Student: The target is a eukaryotic protein-tyrosine-phosphatase: MSYFIPPVNYGMIEEDLYRSGQPNELNFPFLERLNLRTIIYLALEEPNPQFQSFVEEQDIQLVFLGGNTRMESRRKSWEPLSEETVLAALDIILDRANYPLYITCHLGRDRTGAVVGCLRKIQGWHLSSIFEEYRRFAGSKVRLQNEQFIELFDTDLVTIPVNPPSWLRKHL

The starting binder is a nanobody, numbered sequentially along its chain: QLQLVESGGGLVQAGGSLRLSCTASGSTLTWGWFRQGPGKEREFVAVINVENGNTYYVDSVKGRFTISRDNAKNTLYLQMNSLKSEDTAVYYCAAVSLENASHMYWGKGTRVTVSS

Backbone model:
């Protein structure tokens, strides 16, 4: 009955907004049940062929923001994404048209954690709650650089679109 | 690269039990067992999420098979009880590694034959 296996480090961020490490073929039945519209892919390496085929078969929009630019390809996998890339990810996350939406990187810890942490700042979370969430998903690999990135991220750079996700309206 | 070595396969009578083992050369994240019966495609059997301990089973083995692990020995187990002839297959250990989570690694398999 229940062999829908979530990807490593899976979590629900908000309604129809999910996070994890990179999915593999074992996880594809689980992802199918989410009826995804968009995947933000933050890993350094290009998506593997099985994942690309799955995304195509499901008619999901895959947005490769990790290693797909010269600037990001020069970073280590544990380093924060550039501010420009985080802003690009947030623009996608803050637009209801992209939902249901999935965020992934290699292990769902560093790059995903930084983007989600910045989102929580936009939502008005206290830093202690943001860091508790980041640390819970980072596990044994908590990195000060990611926490500093989140703390210093300027939410004034973010424009809230006309039609944001419903859960964001509740905050505003 | 993550290496997986299975053991414990063999011949057993229907209704009997077997315990499979899989030793990993490195850290695992998703770790489990698949099987391929004669003339069939490889199918999911059981998986454990190493970080949170959640387990998942295909319906045909639920209640009969138990997946578990020993962190100190970096070893995964599959306890197979109440074996049926339909359980006859080559059993493969499979894992997603901590070092390369985008790739699923496979062992060479261990044969289980259930005689009636």
């Amino acid at each position: 009955m229940s062999y829908f296996i979530p990807p490593v480090n899976y979590g629900m961020i908000e309604e129809d907004l999910y996070r994890s490490g990179q999915p593999n073929e074992l996880n594809f039945p689980f992802l199918e049940r989410l009826n995804l519209r968009t995947i933000i892919y933050l890993a350094l390496e290009e998506p593997n062929p099985q994942f690309q085929s799955f995304v195509e078969e499901q008619d999901i929009q895959l947005v490769f923001l990790g290693g797909n630019t010269r600037m990001e390809s020069r970073r280590k996998s544990w380093e924060p994404l550039s501010e420009e890339t985080v802003l690009a990810a947030l623009d996608i996350i803050l637009d209801r048209a992209n939902y249901p939406l999935y965020i992934t990187c290699h292990l769902g810890r560093d790059r995903t954690g930084a983007v989600v942490g910045c989102l929580r700042k936009i939502q008005g979370w206290h830093l202690s709650s943001i860091f508790e969430e980041y640390r819970r998903f980072a596990g044994s690999k908590v990195r000060l650089q990611n926490e500093q990135f989140i703390e210093l991220f300027d939410t004034d750079l973010v424009t809230i679109p006309v039609n944001p996700p419903s859960w964001l309206r509740k905050h505003l | 690269q993550l290496q997986l070595v299975e053991s414990g396969g063999g011949l057993v009578q229907a209704g009997g039990s077997l315990r499979l083992s899989c030793t990993a050369s490195g850290s695992t994240l998703t770790w489990g067992w698949f099987r391929q019966g004669p003339g069939k495609e490889r199918e999911f059997v059981a998986v454990i999420n190493v970080e949170n301990g959640n387990t998942y089973y295909v319906d045909s083995v639920k209640g009969r098979f138990t997946i578990s692990r020993d962190n100190a020995k970096n070893t995964l187990y599959l306890q197979m009880n109440s074996l049926k002839s339909e359980d006859t297959a080559v059993y493969y250990c499979a894992a997603v590694s901590l070092e390369n989570a985008s790739h699923m690694y496979w062992g060479k398999g261990t044969r289980v034959t259930v005689s009636s």

Tutor: Nothing here is measured; the structures and the effects on binding all come from a prediction model.

Student: If the V96H variant were made, would it lose grip on the target?

Tutor: Yes, its predicted grip would loosen. The binder's V96 only grazes target N24, and with histidine there the model finds no reliable pose. A larger, polar ring may fit poorly, though such a faint contact explains little.

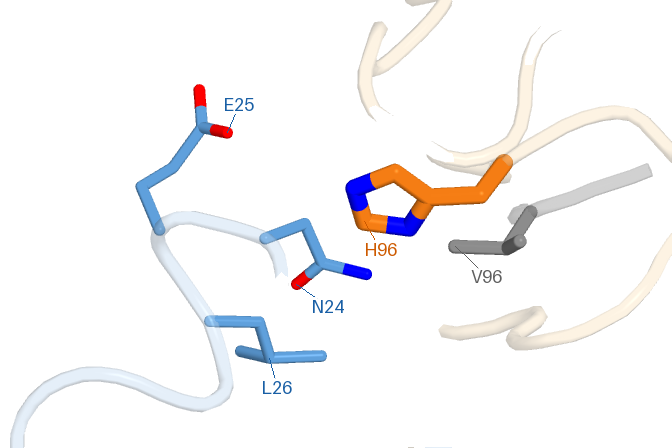
V96H near target N24, E25 and L26, with the old side chain gray, the new one orange and target residues blue. Only one of the repeated predictions is pictured each time, with dashes for its possible hydrogen bonds; the description keeps to bonds found in a majority of the models.

Student: Suppose L29F/E51F were introduced into the binder. What would happen to its binding?

Tutor: It is predicted to weaken greatly. In the incumbent, our best design so far, L29 rests against target V8 and E51 forms a salt bridge with target R109. The variant cannot be placed with confidence. Lost charge pairing or added bulk could be responsible, but the substitutions come together, so neither can be singled out.

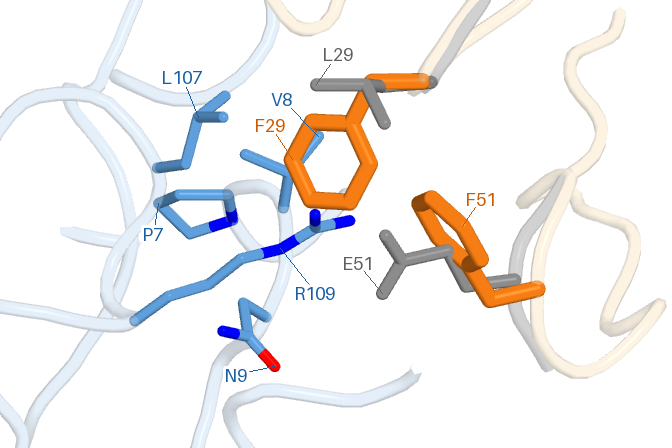
L29F/E51F laid onto the earlier design's pose, with target V8, L107 and R109.

Student: Suppose someone swapped in E51L/S102T. Would that be an upgrade for binding?

Tutor: No, a predicted downgrade, with no dependable pose. Leucine cannot make the salt bridge to target R109. Threonine adds a methyl group where the binder's S102 lies against target Q22 and hydrogen-bonds through its backbone to target N48. Either change could hurt.

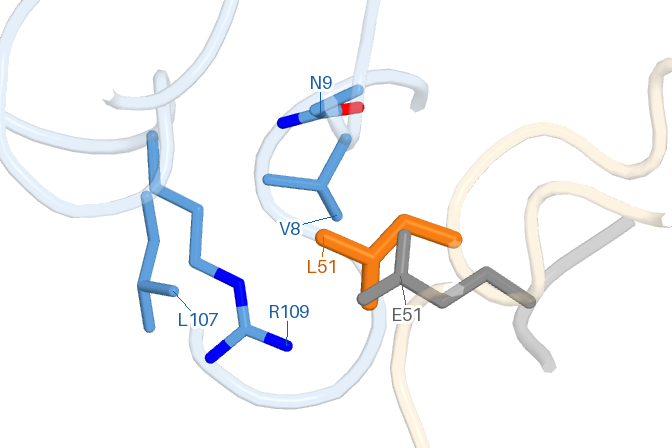
E51L beside target V8, N9, L107 and R109.

Student: If we make V47T, do we lose affinity?

Tutor: Yes, predicted affinity falls. The binder's V47 nestles against target I5 and L26, and the variant's placement is uncertain. Threonine has nearly valine's shape but replaces a methyl with a hydroxyl, which probably suits these greasy neighbours poorly.

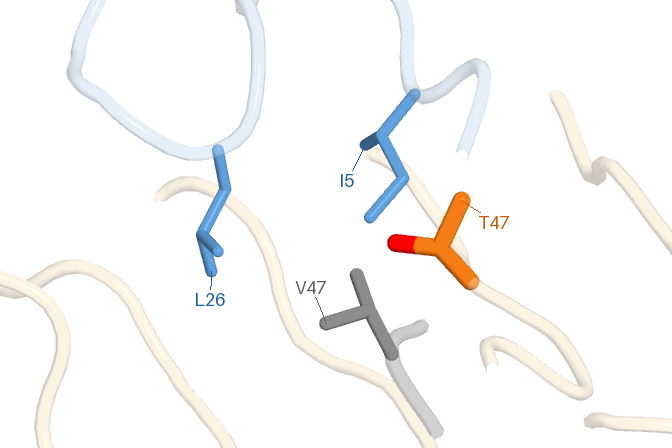
V47T with target I5 and L26.

Student: Say we engineered E99D into the binder. Gain, loss, or no real change in binding?

Tutor: No real change is predicted, and the incumbent stays. Both residues merely brush target H106, so shortening the side chain while keeping its charge seems to disturb little.

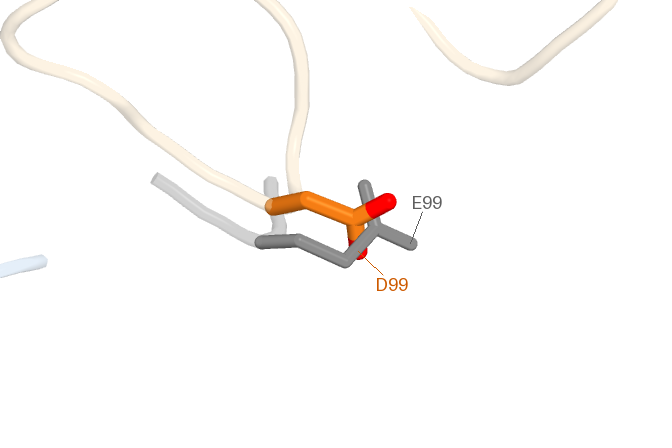
E99D, with no target residue close enough to be drawn.

Student: Would a V47L variant lose its grip?

Tutor: Yes, the modelled grip loosens. Valine's fit against target I5 and L26 gives way to an uncertain pose. Leucine is hydrophobic too, but longer and differently branched, which suggests that this position needs the shape as well as the chemistry.

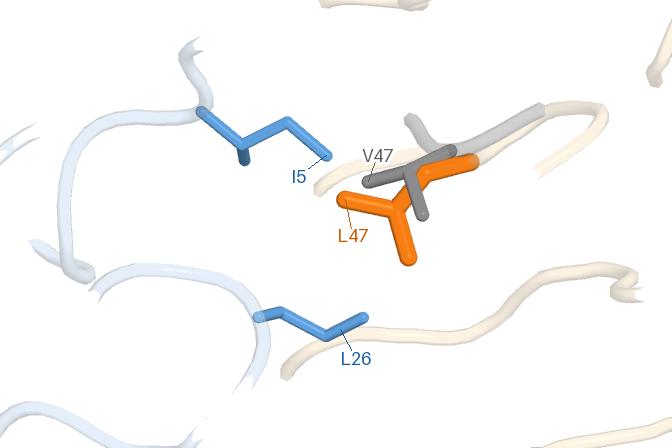
V47L with target I5 and L26.

Student: Suppose L98E were introduced. What would happen to binding?

Tutor: The prediction is that it improves, and this variant becomes the incumbent. Glutamate keeps leucine's contact with target L107 and adds salt bridges to target R109 and K141. Its carbon stem can apparently do the packing while its acidic tip meets the positive charges. Elsewhere, the binder's S102 now hydrogen-bonds to target N48 through its side chain instead of its backbone.

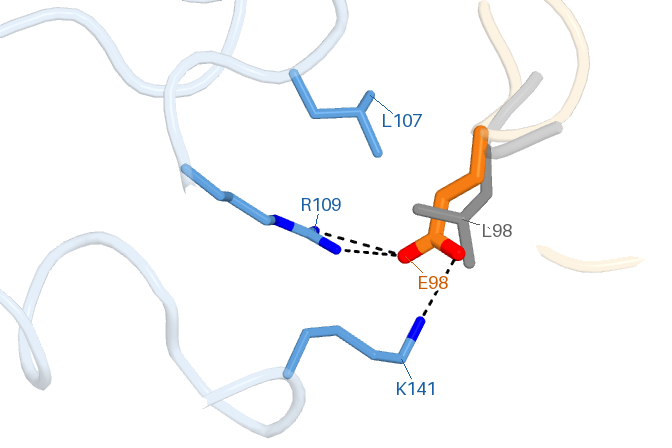
L98E with target L107, R109 and K141.

Student: Would swapping in T30L on top of that be an upgrade?

Tutor: Yes, a large predicted upgrade, so the incumbent now carries T30L/L98E. Threonine only skims target V8 and L26, whereas leucine settles against target I5 and V8. The longer, nonpolar side chain probably fills space over this hydrophobic patch that threonine leaves open.

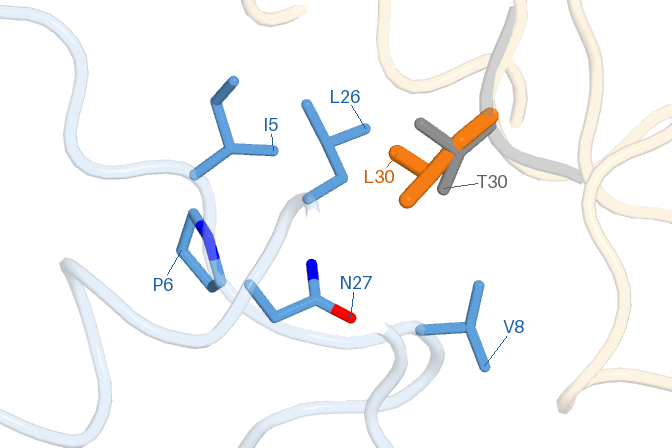
T30L among target I5, P6, V8, L26 and N27.

Student: If we make Y56V, does affinity suffer?

Tutor: Yes, computed affinity falls. The binder's Y56 lies across target F4, I5 and P6, while valine reaches only I5. A broad aromatic ring seems to cover this stretch of loop in a way a small side chain cannot.

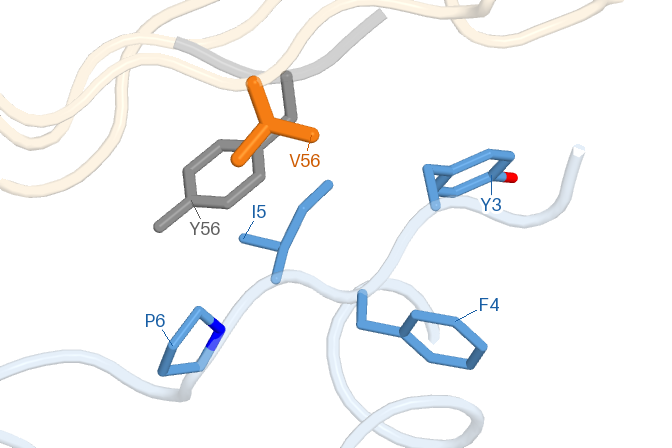
Y56V alongside target Y3, F4, I5 and P6.

Student: Say we engineered in E98Y. Gain, loss, or no real change?

Tutor: A predicted loss. Tyrosine leans on target L107 and R109, but glutamate's salt bridge to R109 is gone. With leucine and tyrosine both trailing glutamate, the negative charge looks like the useful feature here.

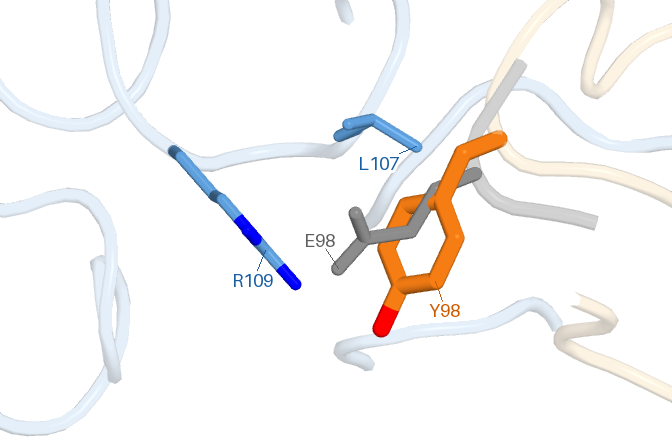
E98Y with target L107 and R109.

Student: If the L30I variant were made, would its hold on the target slacken?

Tutor: Yes, it is expected to slacken. Isoleucine keeps the contact with target V8 but loses target I5. Branching closer to the backbone probably spoils its reach. The binder's E98 gains a backbone hydrogen bond to target H106, which does not appear to compensate.

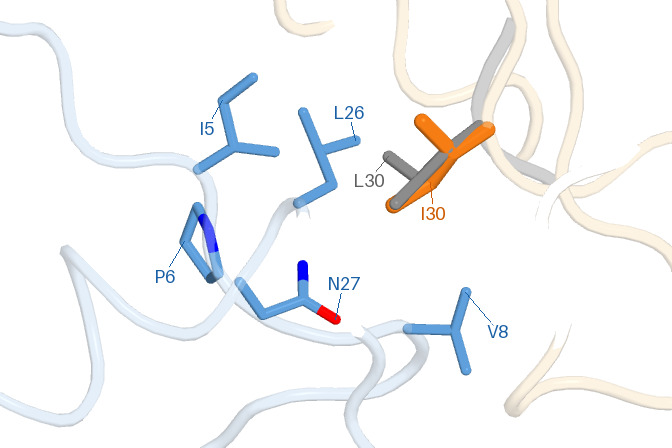
L30I among target I5, P6, V8, L26 and N27.

Student: Suppose A101R/S102Q were introduced. How would binding respond?

Tutor: In the model it weakens sharply. The incumbent's A101 touches target H106 and makes backbone hydrogen bonds to it and to target N24. Arginine loses the N24 bond but engages target Q22, H106 and L107, and forms a salt bridge with target E45. Glutamine keeps serine's contact with Q22 and adds target N48. Meanwhile, the binder's L30 loses target I5, and its E98 loses the salt bridge to target R109. The larger pair may win local contacts by shifting the binder away from more valuable ones.

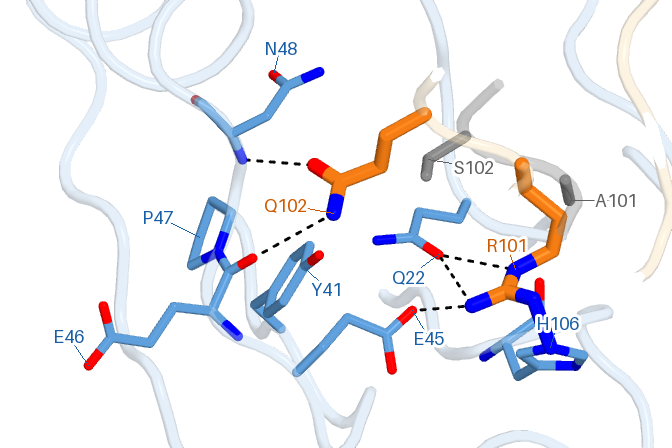
A101R/S102Q with target Q22, E45, N48 and H106.

Student: Suppose someone swapped V47T into the present incumbent. An upgrade?

Tutor: No, a steep predicted downgrade. Valine and threonine both touch target I5 here, so the contacts do not explain the drop. As before, a hydroxyl in nonpolar surroundings is a plausible cost.

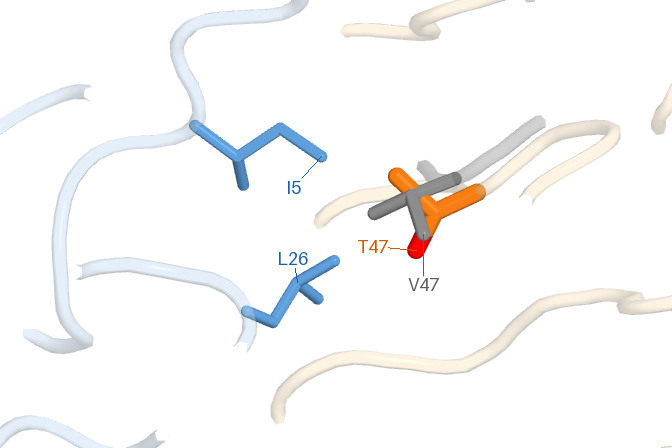
V47T beside target I5 and L26.

Student: If we make A101S, do we lose affinity?

Tutor: Yes, modelled affinity falls. Serine keeps the backbone hydrogen bond to target N24 and bonds to the backbone of target H106, but loses alanine's packing against that histidine. The binder's E98 also gains a backbone hydrogen bond to H106. Nonpolar contact may be worth more here than these polar links, which must compete with water.

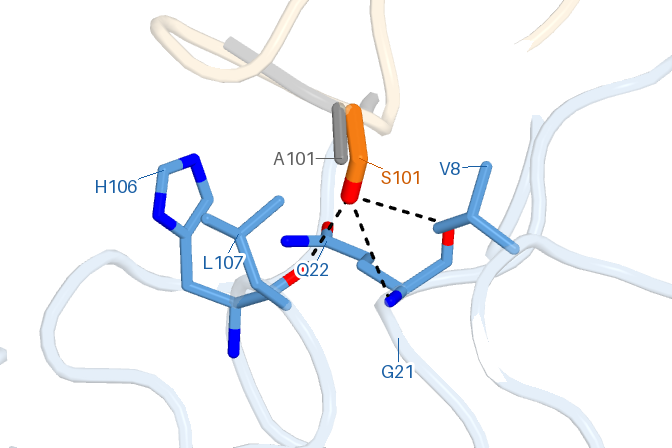
A101S near target Q22, H106 and L107.

Student: Say we engineered in Y56N/S102T. Gain, loss, or much the same?

Tutor: A heavy loss in predicted binding. Asparagine hardly reaches target F4 and P6, and tyrosine's contact with target I5 disappears. Threonine sits against target Q22 as serine does. Given Y56V, the missing ring is a likely contributor, though S102T may share the blame.

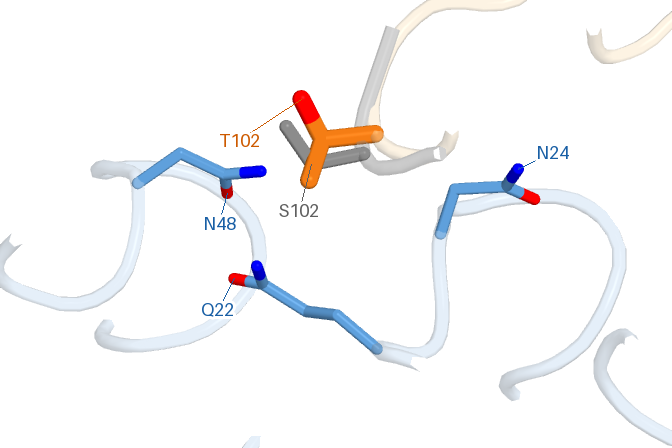
S102T with target Q22, N24 and N48.

Student: If the V96L/N100P variant were made, would it lose grip?

Tutor: Yes, its computed grip would loosen considerably. Leucine presses on target N24, which valine only grazes, while proline gives up asparagine's faint touch on target H106. The binder's L30 gains target L26, but its A101 loses the backbone hydrogen bond to N24. Extra bulk or proline's restricted backbone might distort the binder's loop; this variant cannot separate them.

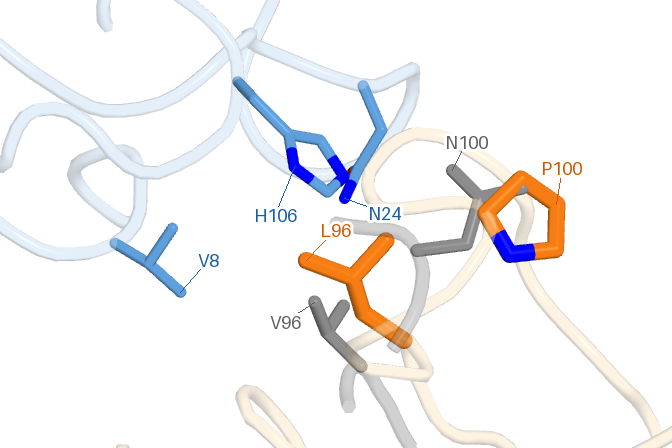
V96L/N100P with target V8, N24 and H106.

Student: Suppose A101P/M104L were introduced. What would happen to binding?

Tutor: It is expected to improve, and both substitutions join the incumbent. Proline keeps the backbone hydrogen bond to target N24 and loses the one to target H106, but fits against both H106 and target L107. Leucine retains methionine's contact with target L26 and trades N24 for target E25. The binder's L30 also picks up L26, and its E99 makes a backbone hydrogen bond to H106. A stiffer loop or snugger packing could explain the gain, but the credit belongs to the pair.

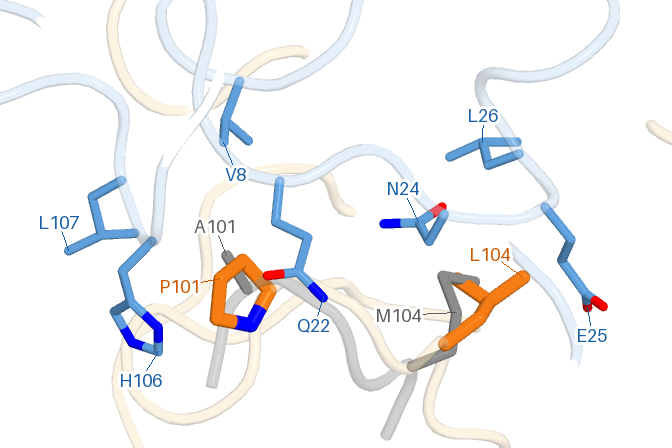
A101P/M104L with target N24, E25, L26, H106 and L107.

Student: Suppose someone swapped in Y56R/P101N. Would that be an upgrade?

Tutor: No, a major predicted downgrade. Arginine hydrogen-bonds to the backbone of target F4 and still touches target P6, but loses target I5. Asparagine keeps the bond to target N24 and adds hydrogen bonds to target H106, but loses target L107. Both exchange nonpolar contact for polar bonds, apparently a poor trade, though their separate costs are unknown.

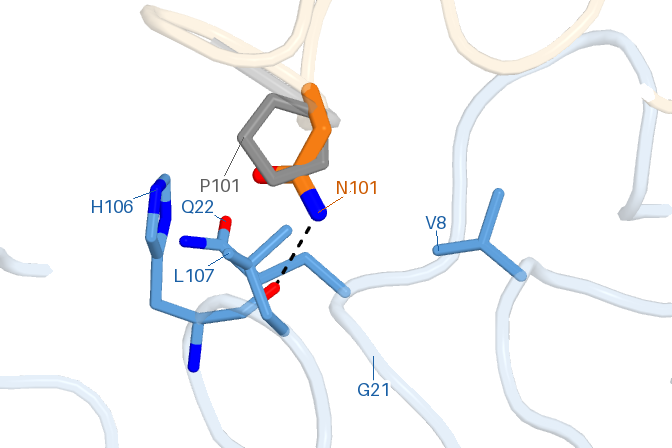
P101N near target Q22, H106 and L107.

Student: Which design ranks highest overall?

Tutor: The one carrying T30L/L98E/A101P/M104L. It is predicted to bind far better than the start, and its interface is modelled with confidence.

Its sequence is: QLQLVESGGGLVQAGGSLRLSCTASGSTLLWGWFRQGPGKEREFVAVINVENGNTYYVDSVKGRFTISRDNAKNTLYLQMNSLKSEDTAVYYCAAVSEENPSHLYWGKGTRVTVSS

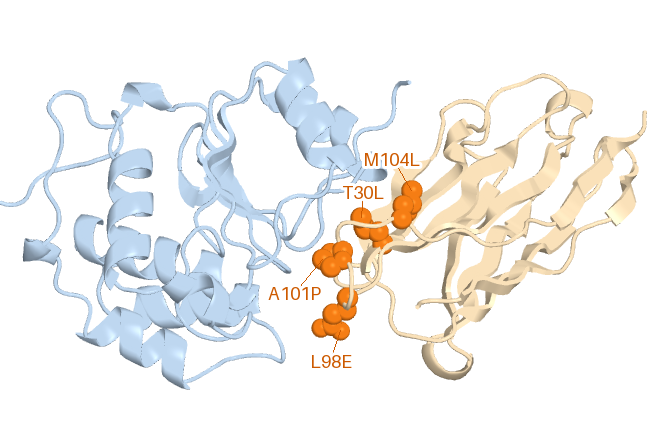
The whole final complex, with the target pale blue, the binder pale orange and side chains that differ from the start as orange spheres.

Student: So what does this target want from a binder?

Tutor: The predictions favor well-fitted hydrophobic cover over target Y3, I5, P6, V8 and L26. On the binder, that means leucine at 30, valine at 47 and a broad ring such as tyrosine at 56, supported by L29, F34 and F44. They also favor negative charge facing target R109, supplied by the binder's E51 and E98, with the clearer evidence for E98.

Near target H106 and L107, binder position 101 does best compact and nonpolar, with its backbone bonded to target N24. Proline there is favored together with leucine at 104, which lies against target E25 and L26. Serine remains the choice at 102, although its replacements appear only in pairs, while 99 accepts either acidic residue.

The predictions argue against polar or longer side chains at 47, early branching at 30, removing the ring at 56 or the charge at 98, and enlarging 101 and 102 together. Larger residues at 96 also look risky. Extra hydrogen bonds tend not to pay when they come at the expense of close nonpolar packing.